Minibinder variants against an SCP-2 sterol transfer family protein

The target is an SCP-2 sterol transfer family protein from Actinomycetes.

Target sequence: MSTDGSWQLDIESPLGKQSLWVELTEEGEKLIGKARANGQVIDPDIIDGEMVGDVAAWKIKCRKPVPLTMKITVTVNGDTMTGKAKPGMFGTFPVTGRRV

Starting binder sequence: SEKERLIREFRRELRKLYKILAEYGPEADEDEVYEIFKKLFRILAKLKGLEFEPDDENEEDESDIYRSFLYMANQLERIIEEVANQ

Predicted starting complex, target first:
């Protein structure tokens, strides 16, 4: 499956670059997985993961330092991802990812 | 300059935010606080040449949101000072 595997995502925000590592598995139109982040305490299980064509979307619950839900929507192209990350209500920022 | 104007506007909104948080603490009106944060992020994105898309969806149900507001305000203050010193 084109989305299955381990990915490193980098999110560009006005506060700086944030990195996210995620393991993804497609199950039909659902996307399940686990994630970890640099400098943040997050719940490891991704939430509401789904695939529509080449577009993957999921959520991550961040606990510390700022409790928020981060929504991620990316287009998968081979070993790369490009898209947007939405940390809570603080805006929408570009994200790029690569298979690792 | 446009940079100087944006920094002044940012600092004005940041002072307003700190005043609300100091006066009301955990009882601060979250909608009002979030509106100010959206303005601050919009200004900062302009100063850094980044994309910003505001979003009115609020799915946050956090008991410690006040500390998160203070943390974010402090980070924004640090970052605007860095921008002002470029």
């Amino acid at each position: 499956m084109s989305t299955d595997g381990s990915w490193q995502l980098d999110i560009e925000s006005p506060l700086g670059k944030q990195s996210l590592w995620v393991e993804l598995t497609e199950e039909g139109e659902k996307l399940i997985g686990k994630a970890r982040a640099n400098g943040q305490v997050i719940d490891p299980d991704i939430i509401d993961g789904e695939m529509v064509g080449d577009v993957a979307a999921w959520k991550i619950k961040c606990r510390k330092p700022v409790p928020l839900t981060m929504k991620i929507t990316v287009t998968v192209n081979g070993d790369t991802m490009t898209g947007k990350a939405k940390p809570g209500m603080f805006g929408t920022f570009p994200v790029t990812g690569r298979r690792v | 300059s446009e940079k100087e104007r944006l920094i002044r506007e940012f600092r004005r909104e940041l002072r307003k935010l700190y005043k609300i948080l100091a006066e009301y603490g955990p009882e601060a009106d979250e909608d009002e606080v979030y509106e100010i944060f959206k303005k601050l992020f919009r200004i900062l994105a302009k100063l850094k040449g980044l994309e910003f898309e505001p979003d009115d969806e609020n799915e946050e149900d956090e008991s410690d949101i006040y500390r998160s507001f203070l943390y974010m305000a402090n980070q924004l203050e640090r970052i605007i000072e860095e921008v002002a010193n470029q």

Every structure and outcome described here is a prediction, and none rests on a binding measurement.

Trial 1. E51Y replaces a binder loop glutamate that has no consistent contact with the target. Predicted binding is essentially unchanged, and the starting design remains the parent sequence. The tyrosine only grazes target P94, probably burying too little of its ring to matter.

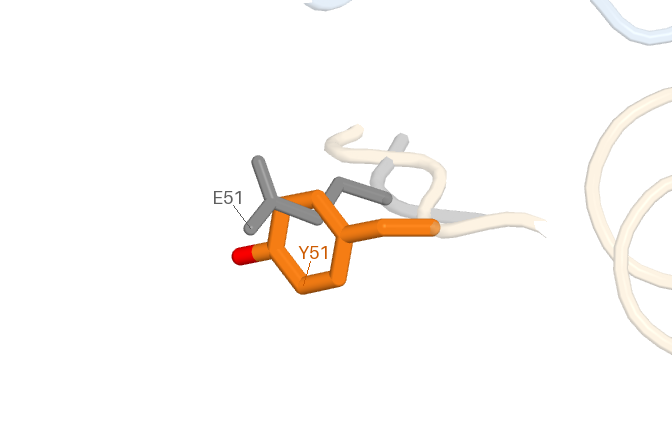
E51Y, with the old side chain in gray and the new in orange; target residues are blue in close-ups, but none is near enough to be drawn here. These views use one predicted model apiece and draw its polar contacts as dashes; some don't hold up in repeat predictions, and the text doesn't count them.

Trial 2. D55N changes a binder loop aspartate that lies against target K86 and forms a salt bridge with it. The mutation is predicted to strengthen binding greatly and enters the parent sequence. N55 stays against K86, reaches target G91 and hydrogen-bonds to the backbone of target G88, while binder E53 gains contact with target T92. An amide can donate a hydrogen bond where a carboxylate cannot, which may be worth more here than the charge pair.

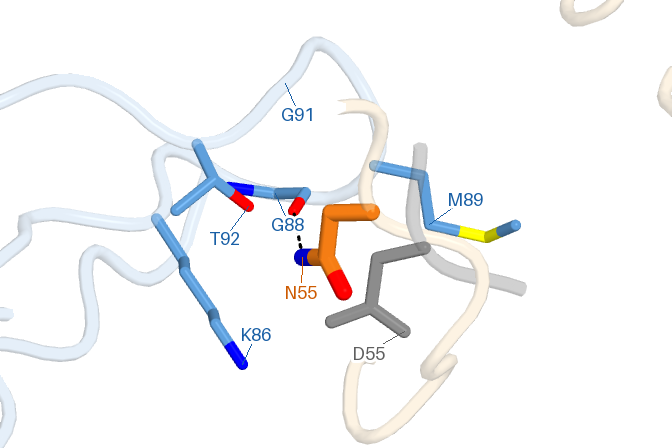
D55N, with target K86, G88, M89, G91 and T92.

Trial 3. P54I alters the neighboring loop proline, whose backbone hydrogen-bonds to target T92. The variant is far inferior by the score and is dropped. The complex cannot be modelled reliably, so its contacts are unknown. Proline restricts the backbone, and it may hold this loop in a shape that fits the target.

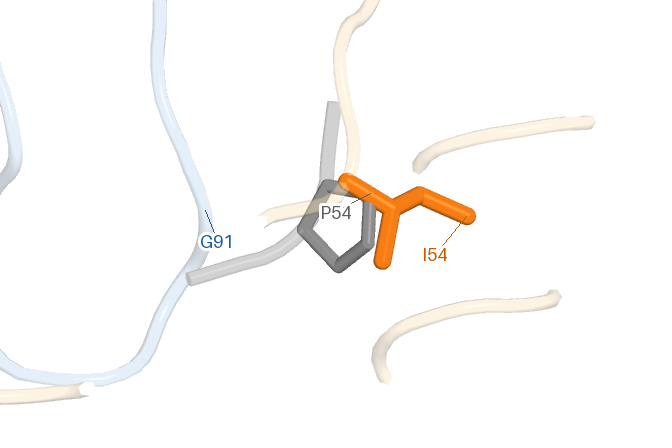
P54I, beside target G91.

Trial 4. S68K lengthens a serine in binder helix 3 that only brushes target V66 and P67. It is expected to reduce affinity sharply, and the parent sequence stands. The lysine lies against both residues and hydrogen-bonds to the P67 backbone, so the added contacts do not explain the result. Confining a long, charged side chain beside a nonpolar patch may cost more than they return.

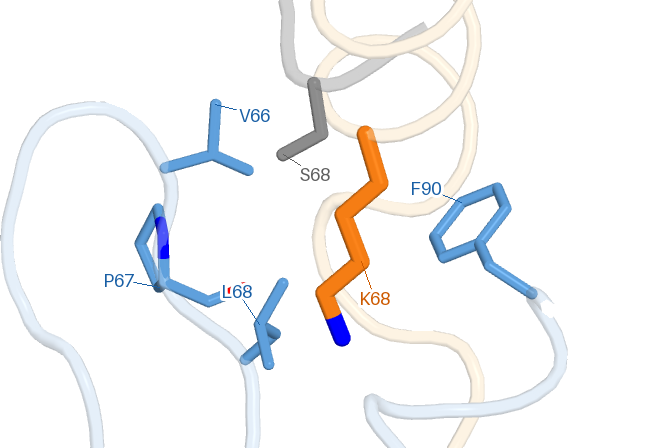
S68K, with target V66, P67, L68 and F90.

Trial 5. E62W puts tryptophan in place of a binder loop glutamate that forms a salt bridge with target K61. This is predicted to impair binding and is not kept. W62 finds no lasting partner. Binder E60 picks up target K61 and T69, and binder S68 meets target V66, but binder Y34 and F52 lose target F90 and G91, respectively. The bulky ring may shift how the binder sits.

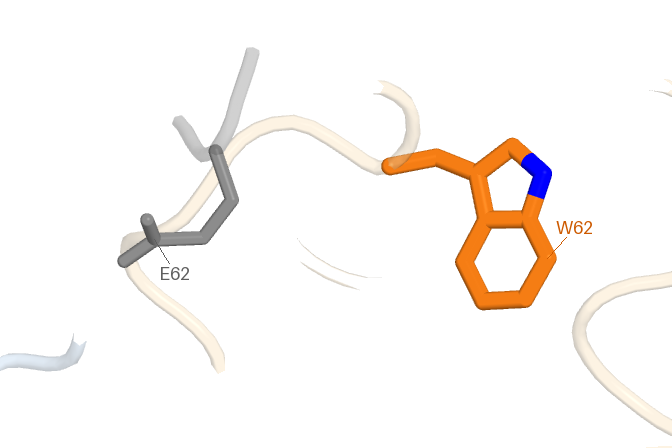
E62W, with the old binder overlaid on the new pose and no target residue near enough to be drawn.

Trial 6. N55E exchanges the binder asparagine that touches target K86 and G91 and bonds to the G88 backbone. Predicted binding weakens greatly, so N55 stays. No dependable model of the complex emerges. Like aspartate, glutamate is charged and cannot donate that hydrogen bond, which may explain why both trail asparagine.

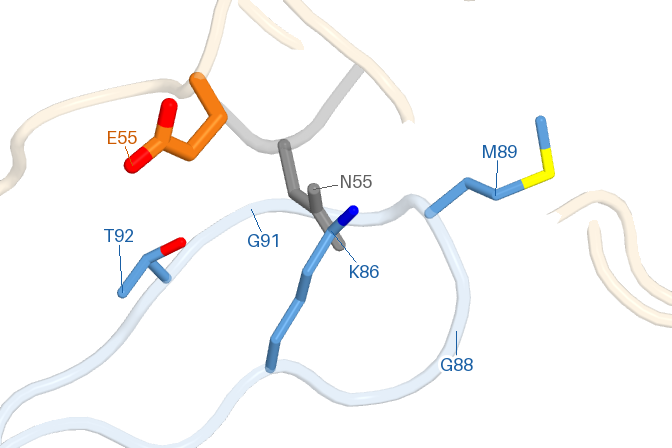
N55E, with target K86, G88, M89, G91 and T92.

Trial 7. E62Y again replaces the binder glutamate paired with target K61. By the score it is inferior to the parent sequence, and it is set aside. The tyrosine makes no stable contact, and binder Y34 again loses target F90. With both aromatics, a large ring in this loop seems to disturb packing elsewhere while adding none of its own.

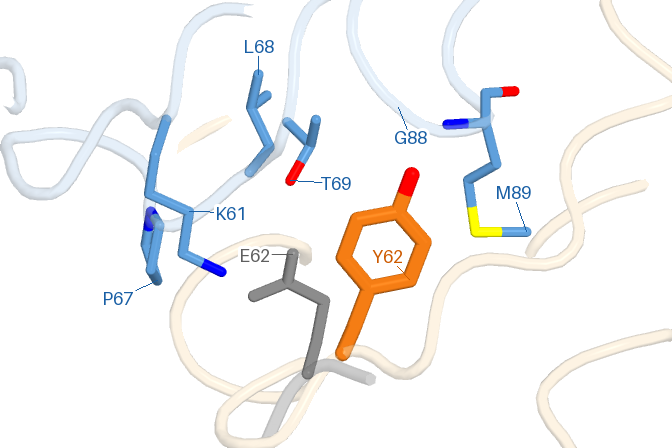
E62Y, with target K61, P67, L68, T69, G88 and M89.

Trial 8. K48H changes a lysine in binder helix 2 that rests against target P14 and hydrogen-bonds to its backbone. The mutation is predicted to weaken binding severely and is discarded. Histidine hardly reaches P14 and the hydrogen bond disappears, although binder N55 gains contact with target M89. Lysine's length is probably what brings a donor to that backbone.

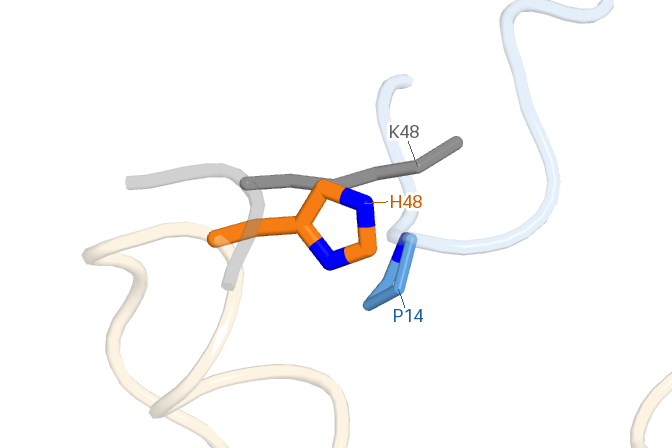
K48H, beside target P14.

Trial 9. L76F enlarges a leucine in binder helix 3 that contacts target L15. Reduced affinity is expected, and leucine is retained. The phenylalanine still meets L15, but binder F69 loses target F90. The larger ring finds no new partner and may displace nearby hydrophobic side chains.

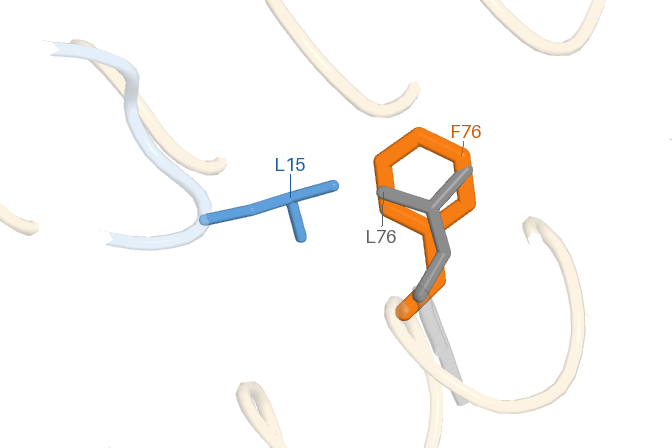
L76F, beside target L15.

Trial 10. P54N puts a polar residue at the binder proline whose backbone bonds to target T92. It is predicted to impair binding heavily, leaving the parent sequence as it is. As with isoleucine, the binder cannot be placed with any certainty. Similar results from a polar and a nonpolar replacement suggest that proline's backbone constraint is what counts.

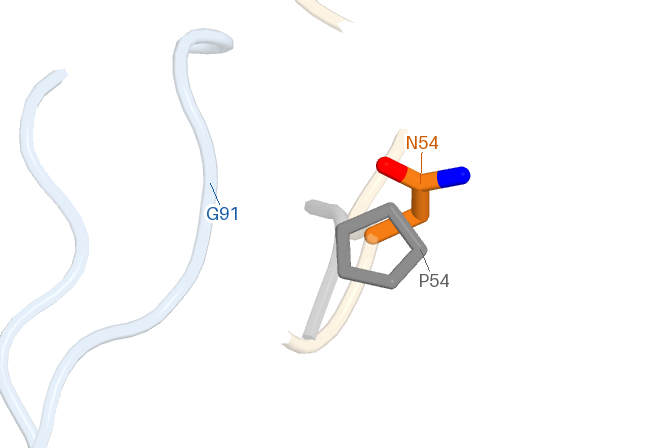
P54N, beside target G91.

Trial 11. L50K introduces a charge at a binder loop leucine in light contact with target S13 and P14. The result is far inferior by the score and is not carried forward. The modelled arrangement is too uncertain for contacts to explain it. Leucine may support the loop's own structure or shield the nonpolar surface around P14, tasks that suit lysine poorly.

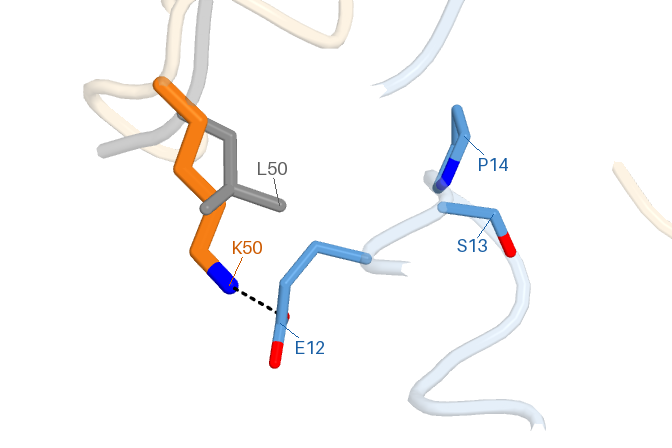
L50K, with target E12, S13 and P14.

Trial 12. M72L swaps a methionine in binder helix 3 that touches both target L15 and F90. A large reduction in affinity is expected, so methionine stays. Leucine keeps F90 but misses L15, and binder F69 loses F90, while binder E62 and S68 gain contact with target P67 and V66, respectively. A branched side chain may fit poorly where flexible methionine can adapt.

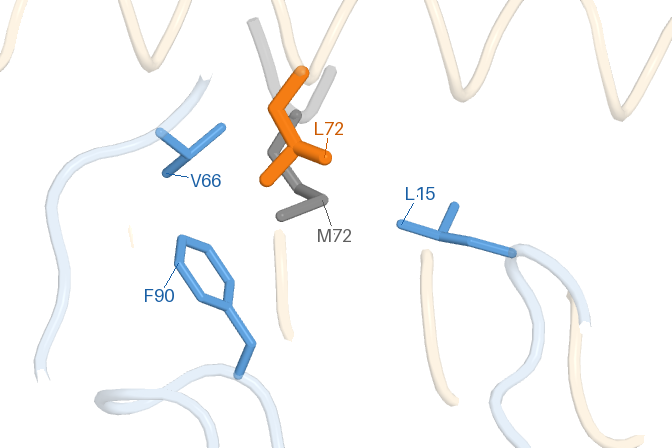
M72L, with target L15, V66 and F90.

Trial 13. K48V shortens the binder lysine that lies along target P14 and bonds to its backbone. This is predicted to weaken binding greatly and is rejected. Valine still contacts P14, and binder L50 and E62 settle against target S13 and P67, respectively. Both replacements at position 48 lose the hydrogen bond, suggesting that nonpolar contact cannot stand in for it.

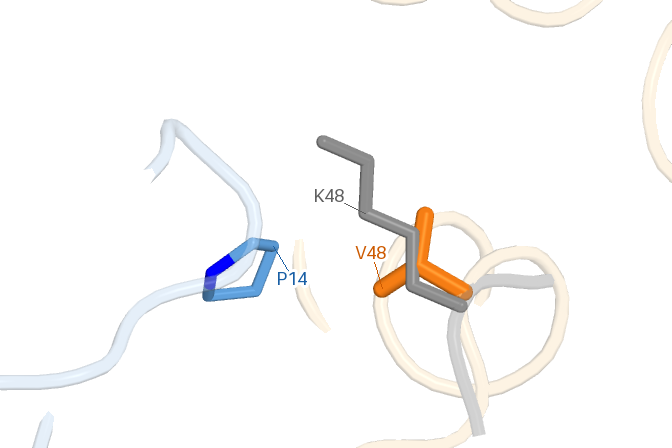
K48V, beside target P14.

Trial 14. N55V makes a nonpolar residue of the binder asparagine that meets target K86, G88 and G91. The variant is inferior by the score, and N55 is kept. Valine touches target K86, M89 and G91, and binder E60 gains a salt bridge with target K59. The bond to the G88 backbone is missing, which again points to the value of a donor here.

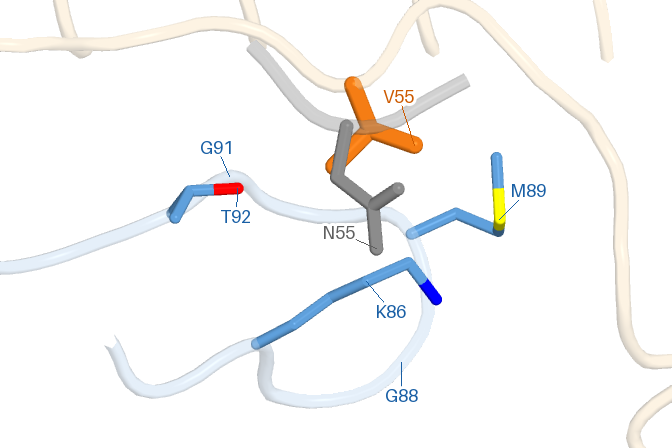
N55V, with target K86, G88, M89, G91 and T92.

Trial 15. E62P places proline at the binder loop position that pairs with target K61. Expected affinity is about the same, and the parent sequence keeps E62. Proline gives up the salt bridge and rests against target P67. Either that contact compensates or the bridge contributes little, so loss of charge alone is unlikely to explain the aromatic variants.

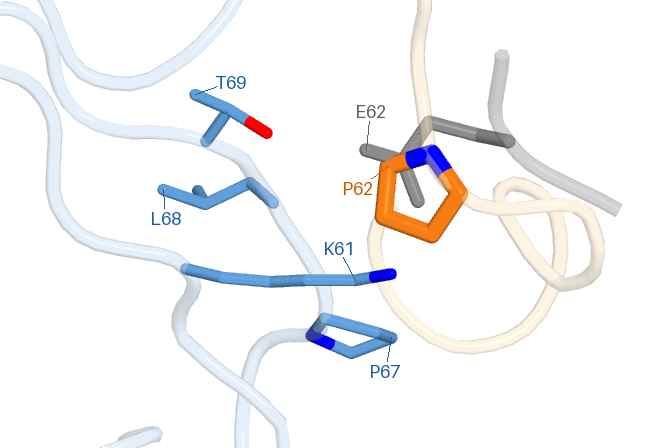
E62P, with target K61, P67, L68 and T69.

Trial 16. A45F adds a ring to an alanine in binder helix 2 that just reaches target P14. It is predicted to impair binding severely and is dropped. F45 contacts target P14 and F93, but binder F41 loses target L15, binder F52 loses F93, and binder K48 loses its bond to the P14 backbone. The ring appears to crowd its neighbors away from their partners.

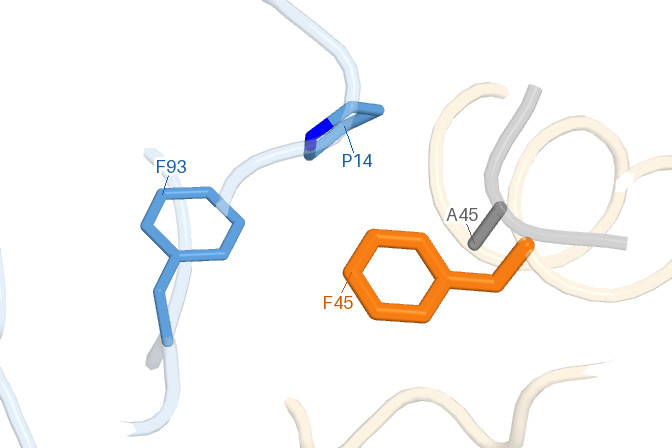
A45F, with target P14 and F93.

Trial 17. S68T adds a methyl group to the binder helix 3 serine that skims target V66 and P67. The mutation is expected to enhance affinity greatly and joins D55N in the parent sequence. Threonine nestles against target V66 and F90 and hydrogen-bonds to the P67 backbone. Lysine also makes such a bond, so the advantage probably comes from a compact, uncharged fit that reaches F90. Binder M72 loses target L15 here, suggesting that this loss alone does not explain M72L.

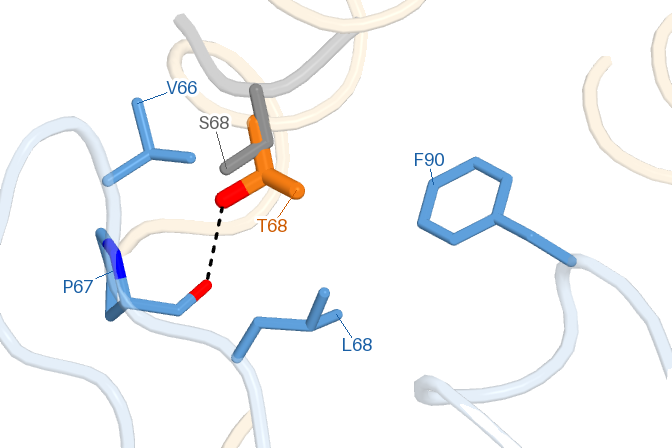
S68T, with target V66, P67, L68 and F90.

Trial 18. I79A trims an isoleucine in binder helix 3 that sits against target L15. The variant is superior by the score and becomes the parent sequence. Alanine retains only faint contact with L15, while binder A45 closes on target P14. Binder E60 gains a salt bridge with target K59 but approaches the like-charged target D48, and binder E57 loses its bridge with target K86. These mixed changes give no clear explanation, though less bulk may let the helices seat more comfortably.

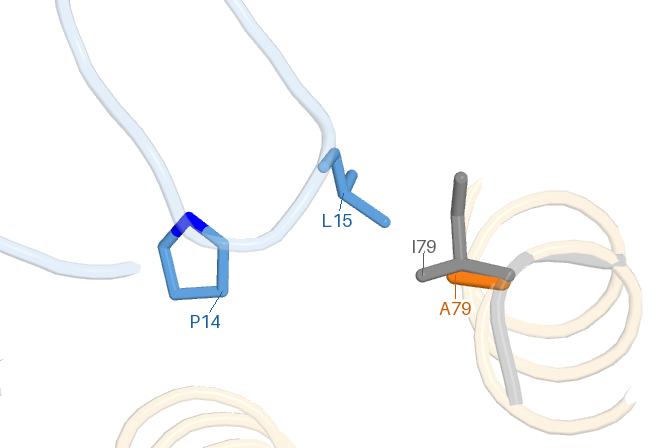
I79A, with target P14 and L15.

The best design overall is D55N/S68T/I79A, which has a confidently modelled interface and is predicted to bind far more strongly than the start.

Final binder sequence: SEKERLIREFRRELRKLYKILAEYGPEADEDEVYEIFKKLFRILAKLKGLEFEPNDENEEDESDIYRTFLYMANQLERAIEEVANQ

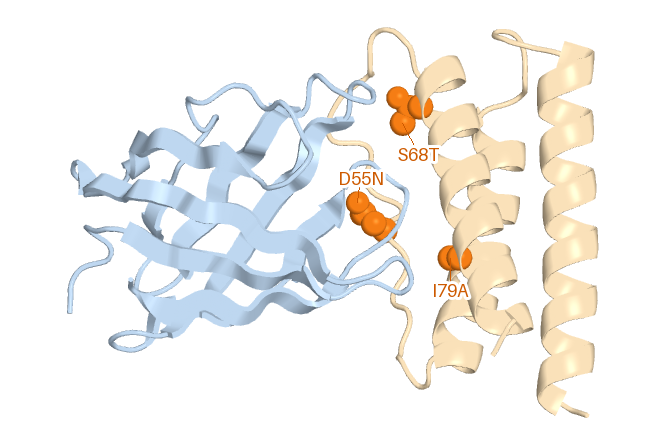
The whole final complex, with the target in pale blue, the binder in pale orange and the D55N/S68T/I79A side chains as orange spheres.

The predictions favor a binder that covers the target's nonpolar P14, L15, M89, F90 and F93 with closely fitted hydrophobic side chains. Binder Y34, F37, F41, L44, F52, F69, M72 and L76 provide much of this surface, although only the last two are tested. Fit appears to matter more than size. In the binder, methionine is preferred to leucine at 72 and leucine to phenylalanine at 76, with alanine favored at 45 and 79 and threonine at 68, between target V66 and F90.

Around this core, the predictions favor hydrogen bonds to the target's backbone: binder K48 to P14, N55 to G88 and T68 to P67. The binder loop does best with L50 and P54 intact. Binder E53, E59, E60 and E62 pair with target lysines in the model, but a salt bridge is not always needed, since proline is tolerated at 62 and a neutral donor is preferred at 55. The binder changes to avoid, by these predictions, are aromatic rings at 45, 62 and 76, lysine at 50 or 68, an acid at 55, a shorter side chain at 48 and loss of the proline at 54.